Q: The target is the bacterial large ribosomal subunit protein uL29: MKMIEIRERTDEELRTLESQLQEDLYRMRVQKATNQLENTATLKTLKRDLARVKTIQAAREKGVEESRKATR

The starting binder is a nanobody: QVQLVESGGGLVQAGGSLRLSCAASGFTGSIVLMAWYRQAPGKEREWVAAISANTGIARYADSVKGRFTISRDNAKNTVYLQMNSLKPEDTAVYYCNVLAYDRSGDLESYWGQGTQVTVSA

A model of the two together, with the target as the first chain:
Amino acid sequence: MKMIEIRERTDEELRTLESQLQEDLYRMRVQKATNQLENTATLKTLKRDLARVKTIQAAREKGVEESRKATR
Amino acid sequence: QVQLVESGGGLVQAGGSLRLSCAASGFTGSIVLMAWYRQAPGKEREWVAAISANTGIARYADSVKGRFTISRDNAKNTVYLQMNSLKPEDTAVYYCNVLAYDRSGDLESYWGQGTQVTVSA
């Protein structure tokens, strides 16, 4: 996935997306621990995308990237 | 093919209510985030609300908090926007946006065609 799709999201959208990816990652880790995970590539993808979201959130907190708001 | 179909727009007096719907179909991977955006004439498109597909956590732009409610019908892959206490400032074309994984495992963004909401004073 391209970083631009994540970079265009508002700060609030990124928080919502983070919540979703964390939940999906948790579910996949449980499936792996119980030998029920059929597709380990999905686990890698979720980890990558969550890391990308957090990188952008951290950059916005430090002022390296502009915050994105729905309205002014 | 992925299709997003918005409906429920219209003309309403200030203080009134409308409920928008976005029916999503044709997705090959998991839907991650569903959102509403709006664009008024001569203005930039702005985010209104989003809901997480699995957790149901919803977030709102400050301008609509307390007036709008986003919800999802998991059985129908449909997202709703209940708009109450409408103001003339809410006049815009409202767009459904869905973030979902495609067949290759890439996270992709999909847009509907929009539905017009007009709030008269």
């Amino acid at each position: 996935m391209k970083m631009i799709e994540i970079r265009e999201r508002t700060d609030e959208e990124l928080r919502t997306l983070e919540s979703q990816l964390q939940e999906d990652l948790y579910r996949m880790r449980v499936q792996k621990a119980t030998n029920q995970l059929e597709n380990t590539a999905t686990l890698k993808t979720l980890k990558r995308d969550l890391a990308r979201v957090k990188t952008i959130q951290a950059a916005r907190e430090k002022g390296v990237e502009e915050s994105r708001k729905a309205t002014r | 093919q992925v299709q997003l179909v918005e409906s429920g727009g219209g003309l309403v007096q200030a203080g009134g209510s409308l409920r928008l719907s976005c029916a999503a179909s044709g997705f090959t991977g998991s839907i991650v985030l569903m959102a509403w955006y709006r664009q008024a004439p001569g203005k930039e498109r702005e985010w209104v609300a989003a809901i997480s597909a699995n957790t149901g956590i919803a977030r709102y732009a400050d301008s609509v908090k307390g007036r709008f409610t986003i919800s999802r019908d998991n059985a129908k892959n449909t997202v709703y926007l209940q708009m109450n206490s409408l103001k003339p400032e809410d006049t815009a074309v409202y767009y459904c946006n869905v973030l979902a994984y495609d067949r290759s495992g890439d996270l992709e963004s999909y847009w509907g065609q929009g539905t017009q909401v007009t709030v008269s004073a």

With each chain numbered sequentially rather than by an antibody scheme, how does the binder sit?

A: The structures and binding changes here all come from computation, not measurement. The binder lies along the target's helix from E12 to D24. Its CDR1 residues V32 and L33 cover the target's T16, L17 and Q20, while CDR2 gathers around Q20, E23 and D24, with its R59 reaching back to E12. Framework residues Y37 and W47 meet the target around E13. CDR3 touches the target's N-terminal region and, through Y101, a second helix at T45, L46 and D49.

Q: Does L33→F + G105→L + L107→N + S109→R weaken the interaction?

A: Yes, it is predicted to weaken it greatly. In the baseline, the binder's L33 rests on the target's T16, and in CDR3, G105 grazes T45 and R48, L107 lies against M1, and S109 hydrogen-bonds to R9. The mutant has no reliable pose. An arginine facing the target's R9 could be repelled, but no single mutation can be blamed.

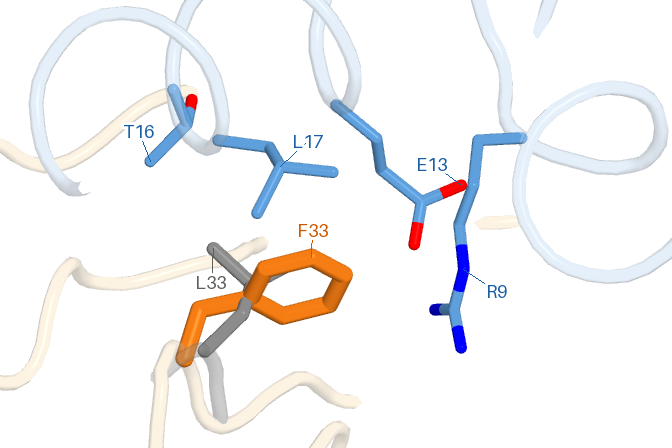
L33→F laid onto the baseline pose near the target's E13, T16 and L17, with the old side chain gray, the new one orange and target residues blue. Here and below, any dashes link polar atoms that lie close in one sampled model; the discussion ignores those that don't recur across predictions.

Q: Is D106→E a gain or a loss for binding?

A: Seemingly neither; the prediction is a wash. The CDR3 aspartate only brushes the target's M1. The longer glutamate hydrogen-bonds to that residue's backbone and forms a salt bridge with the target's R48, yet these contacts bring no clear benefit, so D106 stays.

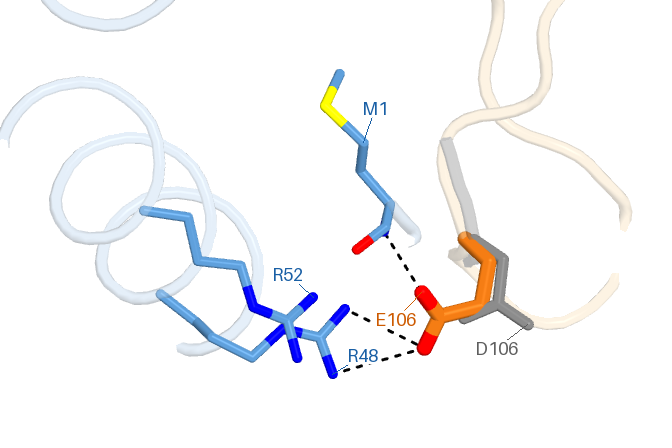
D106→E with the target's M1, R48 and R52.

Q: Would S52→M be worth keeping?

A: No, predicted binding declines sharply. This CDR2 serine sits against the target's Q20, and with methionine no dependable pose emerges. The likely reason is that there is little room for a long side chain so close to the helix.

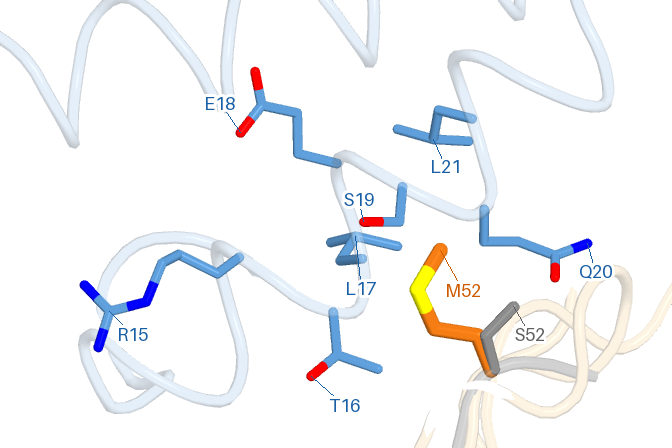
S52→M placed on the baseline pose beside the target's helix from R15 to L21.

Q: Can R59→M be regarded as beneficial?

A: No, it is predicted to be highly detrimental. The binder's R59 lies against the target's E12 and R15, with a salt bridge to E12 and a hydrogen bond to T16. Methionine offers neither interaction, and the mutant's placement becomes uncertain. Those bonds seem to outweigh any repulsion from the target's R15.

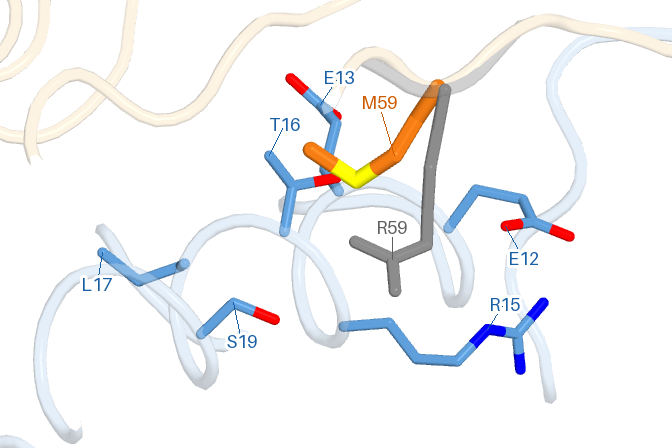
R59→M overlaid on the baseline pose near the target's E12, R15 and T16.

Q: What consequence does V32→R have?

A: Predicted binding becomes stronger. In CDR1, valine touches the target's L17 and Q20. Arginine lies along Q20 and reaches D24 to form a salt bridge, while the binder's N54 shifts its hydrogen bond from D24 to Q20. A long, positive side chain plausibly suits this acidic end of the helix. The mutant becomes the baseline.

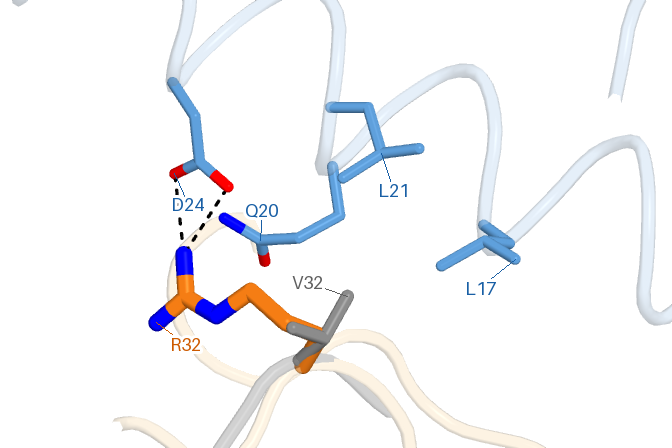
V32→R with the target's L17, Q20, L21 and D24.

Q: Does S52→Q + I57→Y + L107→R + S109→E weaken the interaction?

A: Yes, severely, by the prediction. The binder's S52 meets the target's Q20, I57 skims T16 and S19, L107 contacts M1 and L17, and S109 bonds to R9. The mutant lacks a trustworthy pose. Crowding at position 52 or a charge replacing the greasy L107 could each contribute. The baseline stands.

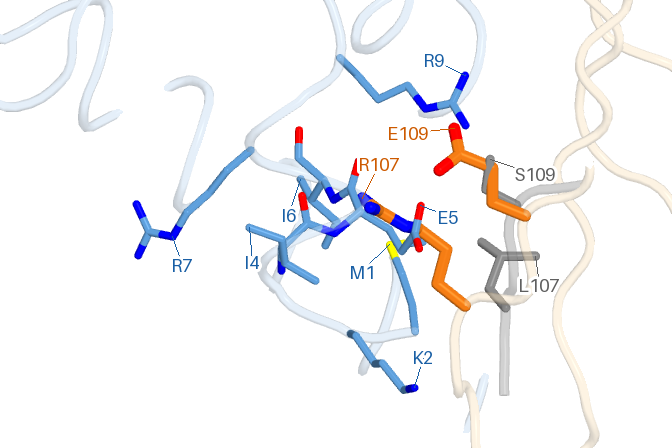
L107→R and S109→E laid onto the baseline pose near the target's M1, E5 and R9.

Q: Is L33→W a gain or a loss?

A: A loss, as modelled. Leucine sits on the target's T16, whereas tryptophan lies farther along, against Q20 and E23, and hydrogen-bonds to D24. The whole binder shifts: its R32 stops packing on Q20 and D24 and nears the target's positive R27, and its Y37 loses the bond to E13. The large ring apparently gains contacts at the expense of better ones.

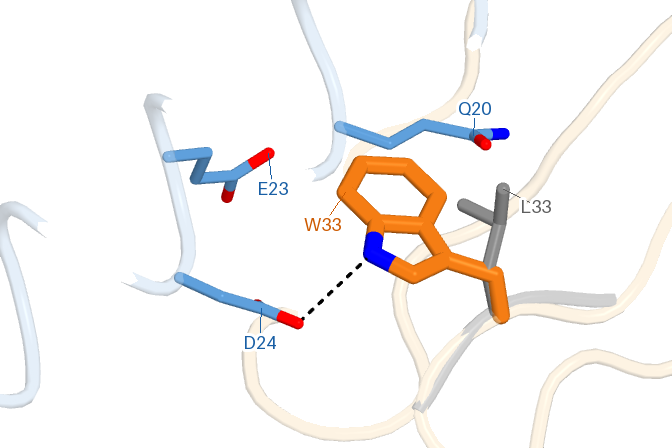
L33→W with the target's Q20, E23 and D24, the old binder laid onto the new pose.

Q: Would R32→K + L33→Y + I51→V + N54→H be worth adopting?

A: No, computed binding falls steeply. The mutations touch the binder's R32 salt bridge to the target's D24, the L33 contact with T16, the faint I51 contact with T16, and the N54 bonds to Q20. No convincing pose results. Another aromatic at position 33 is a suspect, though the four effects cannot be separated.

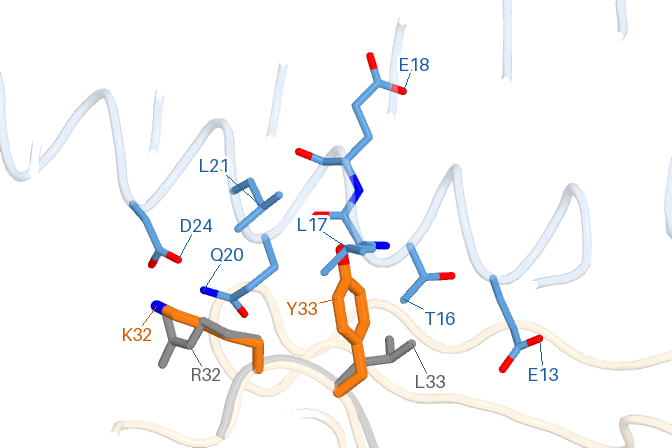
L33→Y and R32→K set on the baseline pose near the target's T16, Q20 and D24.

Q: Is R32→L + L33→G + S52→T + T55→S beneficial?

A: No, it is expected to be detrimental. The binder's L32 still touches the target's D24 but cannot form a salt bridge. Positions 33, 52 and 55, formerly against the target's T16, Q20 and E23, lose steady contact. The pose moves, and the binder's A53 and N54 lose their backbone hydrogen bonds to Q20, suggesting a looser hold along the helix.

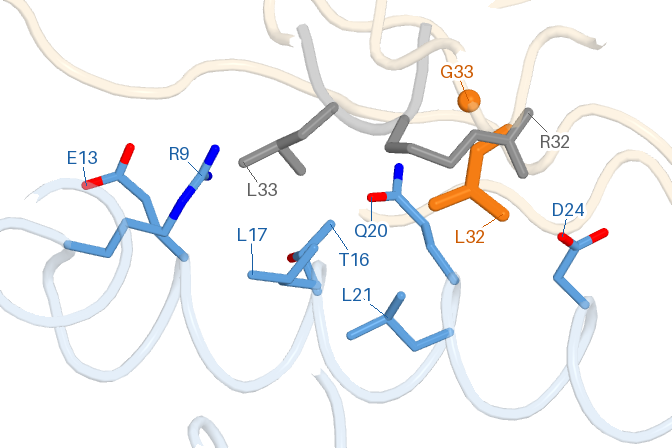
R32→L and L33→G with the target's T16, L17, Q20 and D24.

Q: What does R32→H + R59→H do to binding?

A: It becomes much weaker in the prediction, with no well-defined pose. The two binder arginines form salt bridges at opposite ends of the helix, to the target's D24 and E12. Histidine is shorter and mostly uncharged, so it probably replaces neither.

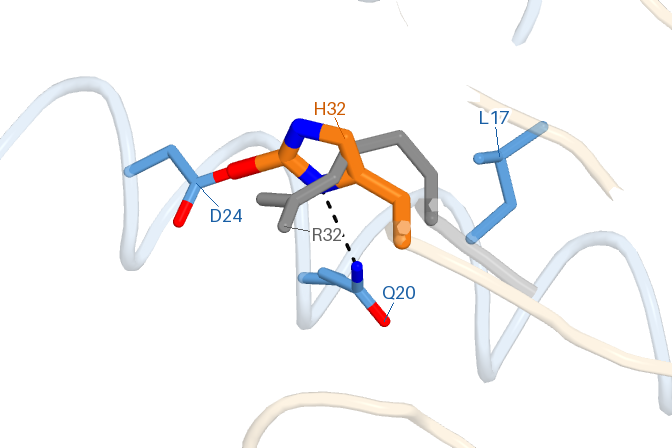
R32→H with the target's L17, Q20 and D24.

Q: Does N54→D + I57→V + L99→I + E108→Q weaken the interaction?

A: Yes, the modelled interaction weakens, and the pose shifts. The binder's D54 keeps a hydrogen bond to the target's Q20 and pairs with R27, but loses its backbone bond and sits near the acidic E23 and D24. Its V57 loses a slight contact, I99 moves from the target's L17 to M1, and Q108 gives up a salt bridge to K2 along with proximity to E5. Repulsion at position 54 is one possible cause.

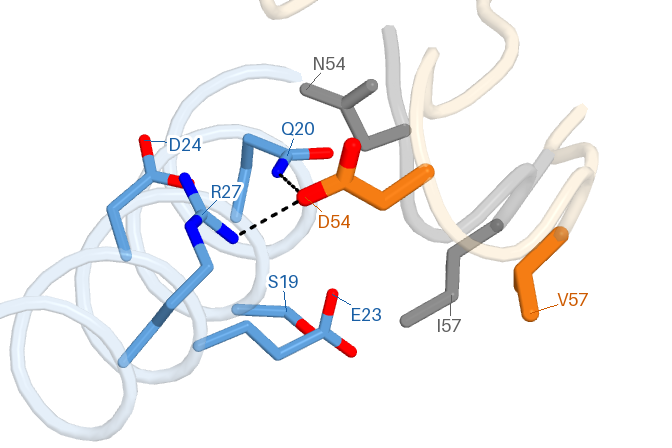
N54→D and I57→V with the target's Q20, E23, D24 and R27.

Q: Is N54→T + T55→I a gain or a loss?

A: A predicted gain. In CDR2, T54 keeps both kinds of hydrogen bond that asparagine makes to the target's Q20. At position 55, isoleucine loses a backbone bond to Q20 but covers the target's S19 as well as E23, perhaps because its larger nonpolar surface fits across their carbon atoms. Both mutations enter the baseline.

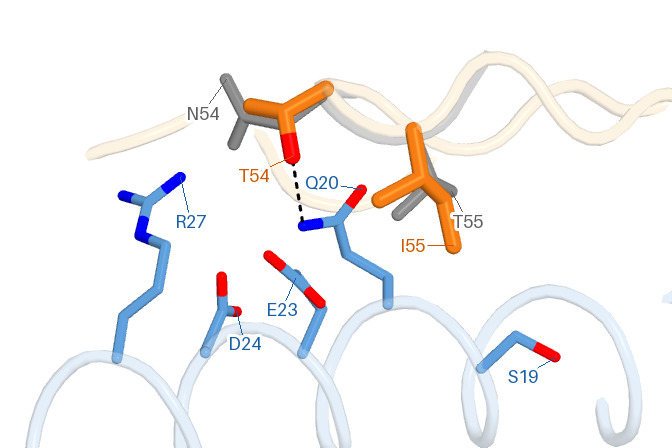
T55→I and N54→T with the target's S19, Q20, E23 and D24.

Q: Would the reversion I55→T be worth keeping?

A: No, predicted binding declines. Threonine still touches the target's E23 but no longer S19. Since the binder's T54 is unchanged, this isolates a benefit of isoleucine in this setting, probably from its wider coverage. I55 stays.

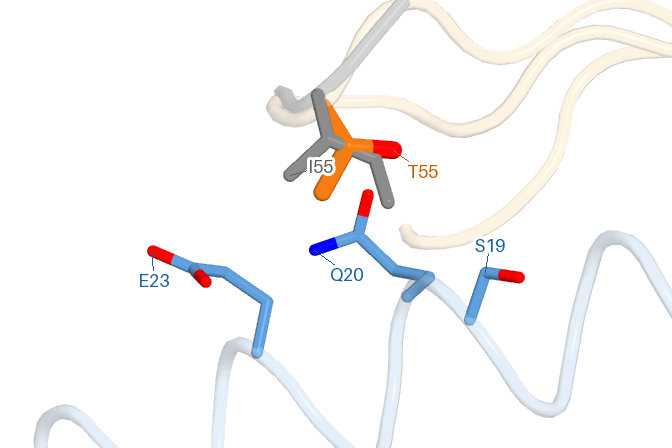
I55→T with the target's S19, Q20 and E23.

Q: Can E108→T be regarded as beneficial?

A: No, it is computed to be inconsequential. The CDR3 glutamate lies near the target's E5, a like charge, and threonine scarcely touches that residue. Any repulsion it relieves seems minor, and the baseline is kept.

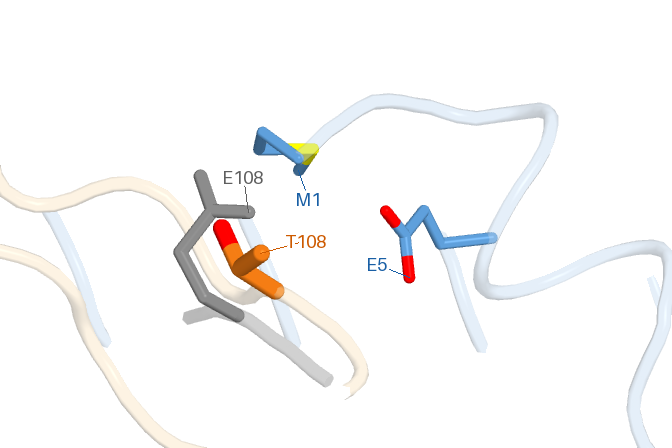
E108→T with the target's M1 and E5.

Q: What consequence does G29→S have?

A: Essentially none is predicted. Neither residue at this CDR1 position makes steady contact with the target. Elsewhere, the binder's Y101 gains packing on the target's D49 and its G105 a backbone bond to R48, without a clear benefit. G29 remains.

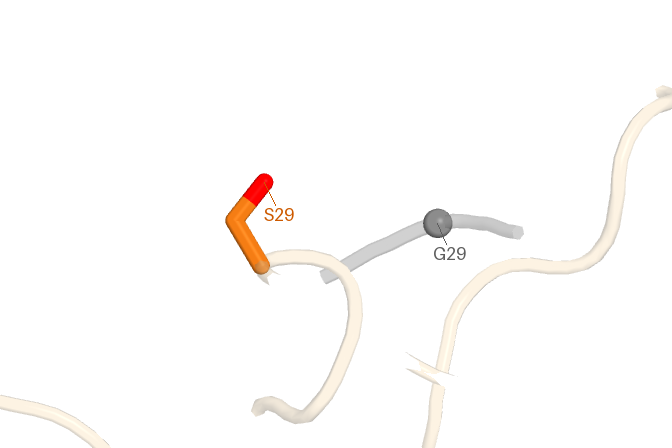
G29→S with the old binder laid onto the new pose and no target residue near enough to draw.

Q: Does I51→S + S52→Q + T54→Y + E108→Y weaken the interaction?

A: Yes, the predicted loss is large. Binder positions 51 and 108 remain marginal, near the target's T16 and E5. Its Q52 now meets S19 as well as Q20, but Y54 loses the hydrogen bonds to Q20, and I55 comes off S19 and E23. Its L107 also leaves the target's L17. The bulkier residues may be prying CDR2 off the helix.

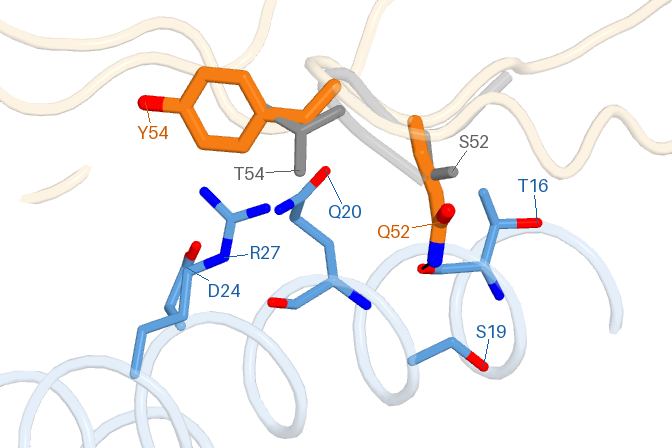
T54→Y and S52→Q with the target's S19, Q20 and D24.

Q: Is R59→K + Y101→L + D106→Y + E108→P a gain or a loss?

A: A heavy loss, as computed. The binder's K59 stays near the target's E12 and R15 but lacks arginine's salt bridge and its bond to T16. Its L101 gives up tyrosine's hydrogen bond to the target's D49 and most of the packing on T45 and L46. Its Y106 picks up T45, while P108 makes no lasting contact. Two polar anchors vanish together, so their shares are unknown.

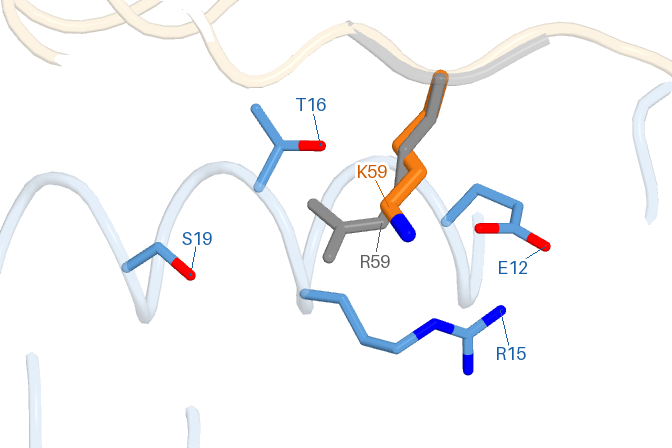
R59→K with the target's E12, R15 and T16.

Q: Would I31→K + M34→L + S52→A + E108→T be worth keeping?

A: Yes, predicted binding improves, and all four are kept. Binder positions 31 and 34 make no steady target contact before or after, A52 rests on the target's Q20 as serine does, and T108 no longer sits close to E5. The binder's L33 gains contact with E13 and L17, and its I55 a backbone bond to Q20, while its T54 loses one bond to Q20 and Y101 leaves L46. The binder may be seating more snugly, but the contacts do not single out a cause, and E108→T alone makes little difference.

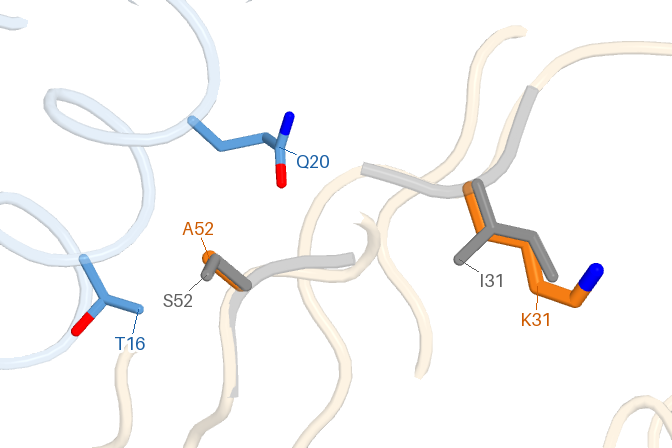
S52→A and I31→K with the target's T16 and Q20.

Q: Which design comes out best overall?

A: The one carrying I31→K + V32→R + M34→L + S52→A + N54→T + T55→I + E108→T. It is predicted to bind far better than the start, with moderate confidence in its interface.

Its sequence is: QVQLVESGGGLVQAGGSLRLSCAASGFTGSKRLLAWYRQAPGKEREWVAAIAATIGIARYADSVKGRFTISRDNAKNTVYLQMNSLKPEDTAVYYCNVLAYDRSGDLTSYWGQGTQVTVSA

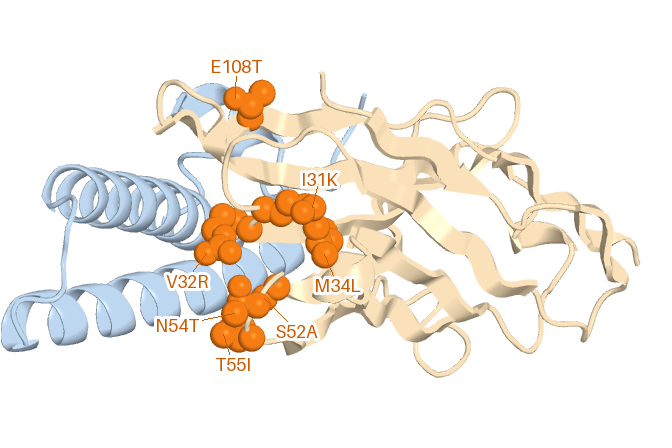
The whole final complex, with the target pale blue, the binder pale orange and side chains that differ from the start as orange spheres.

Q: What does this target want from a binder?

A: The predictions favor a close fit along the target's helix from E12 to D24, with an arginine at each end: the binder's R32 pairing with D24, and its R59 lying against E12 and bonding to T16. Between them, they favor a medium-sized hydrophobic residue at binder position 33, a small one at 52, CDR2 backbone bonds to the target's Q20, and isoleucine at 55 across S19 and E23.

Supporting contacts persist from the start, though none is tested alone: the binder's Y37 and W47 around the target's E13, N97 and S109 at R9, L99 on L17, L107 on M1, and Y101 at D49.

The predictions argue against bulk at binder positions 33 and 52 and against replacing R59. Less certainly, they disfavor acidic or aromatic residues at 54. The single changes at the peripheral positions 29, 106 and 108 make little predicted difference, even when they add a salt bridge.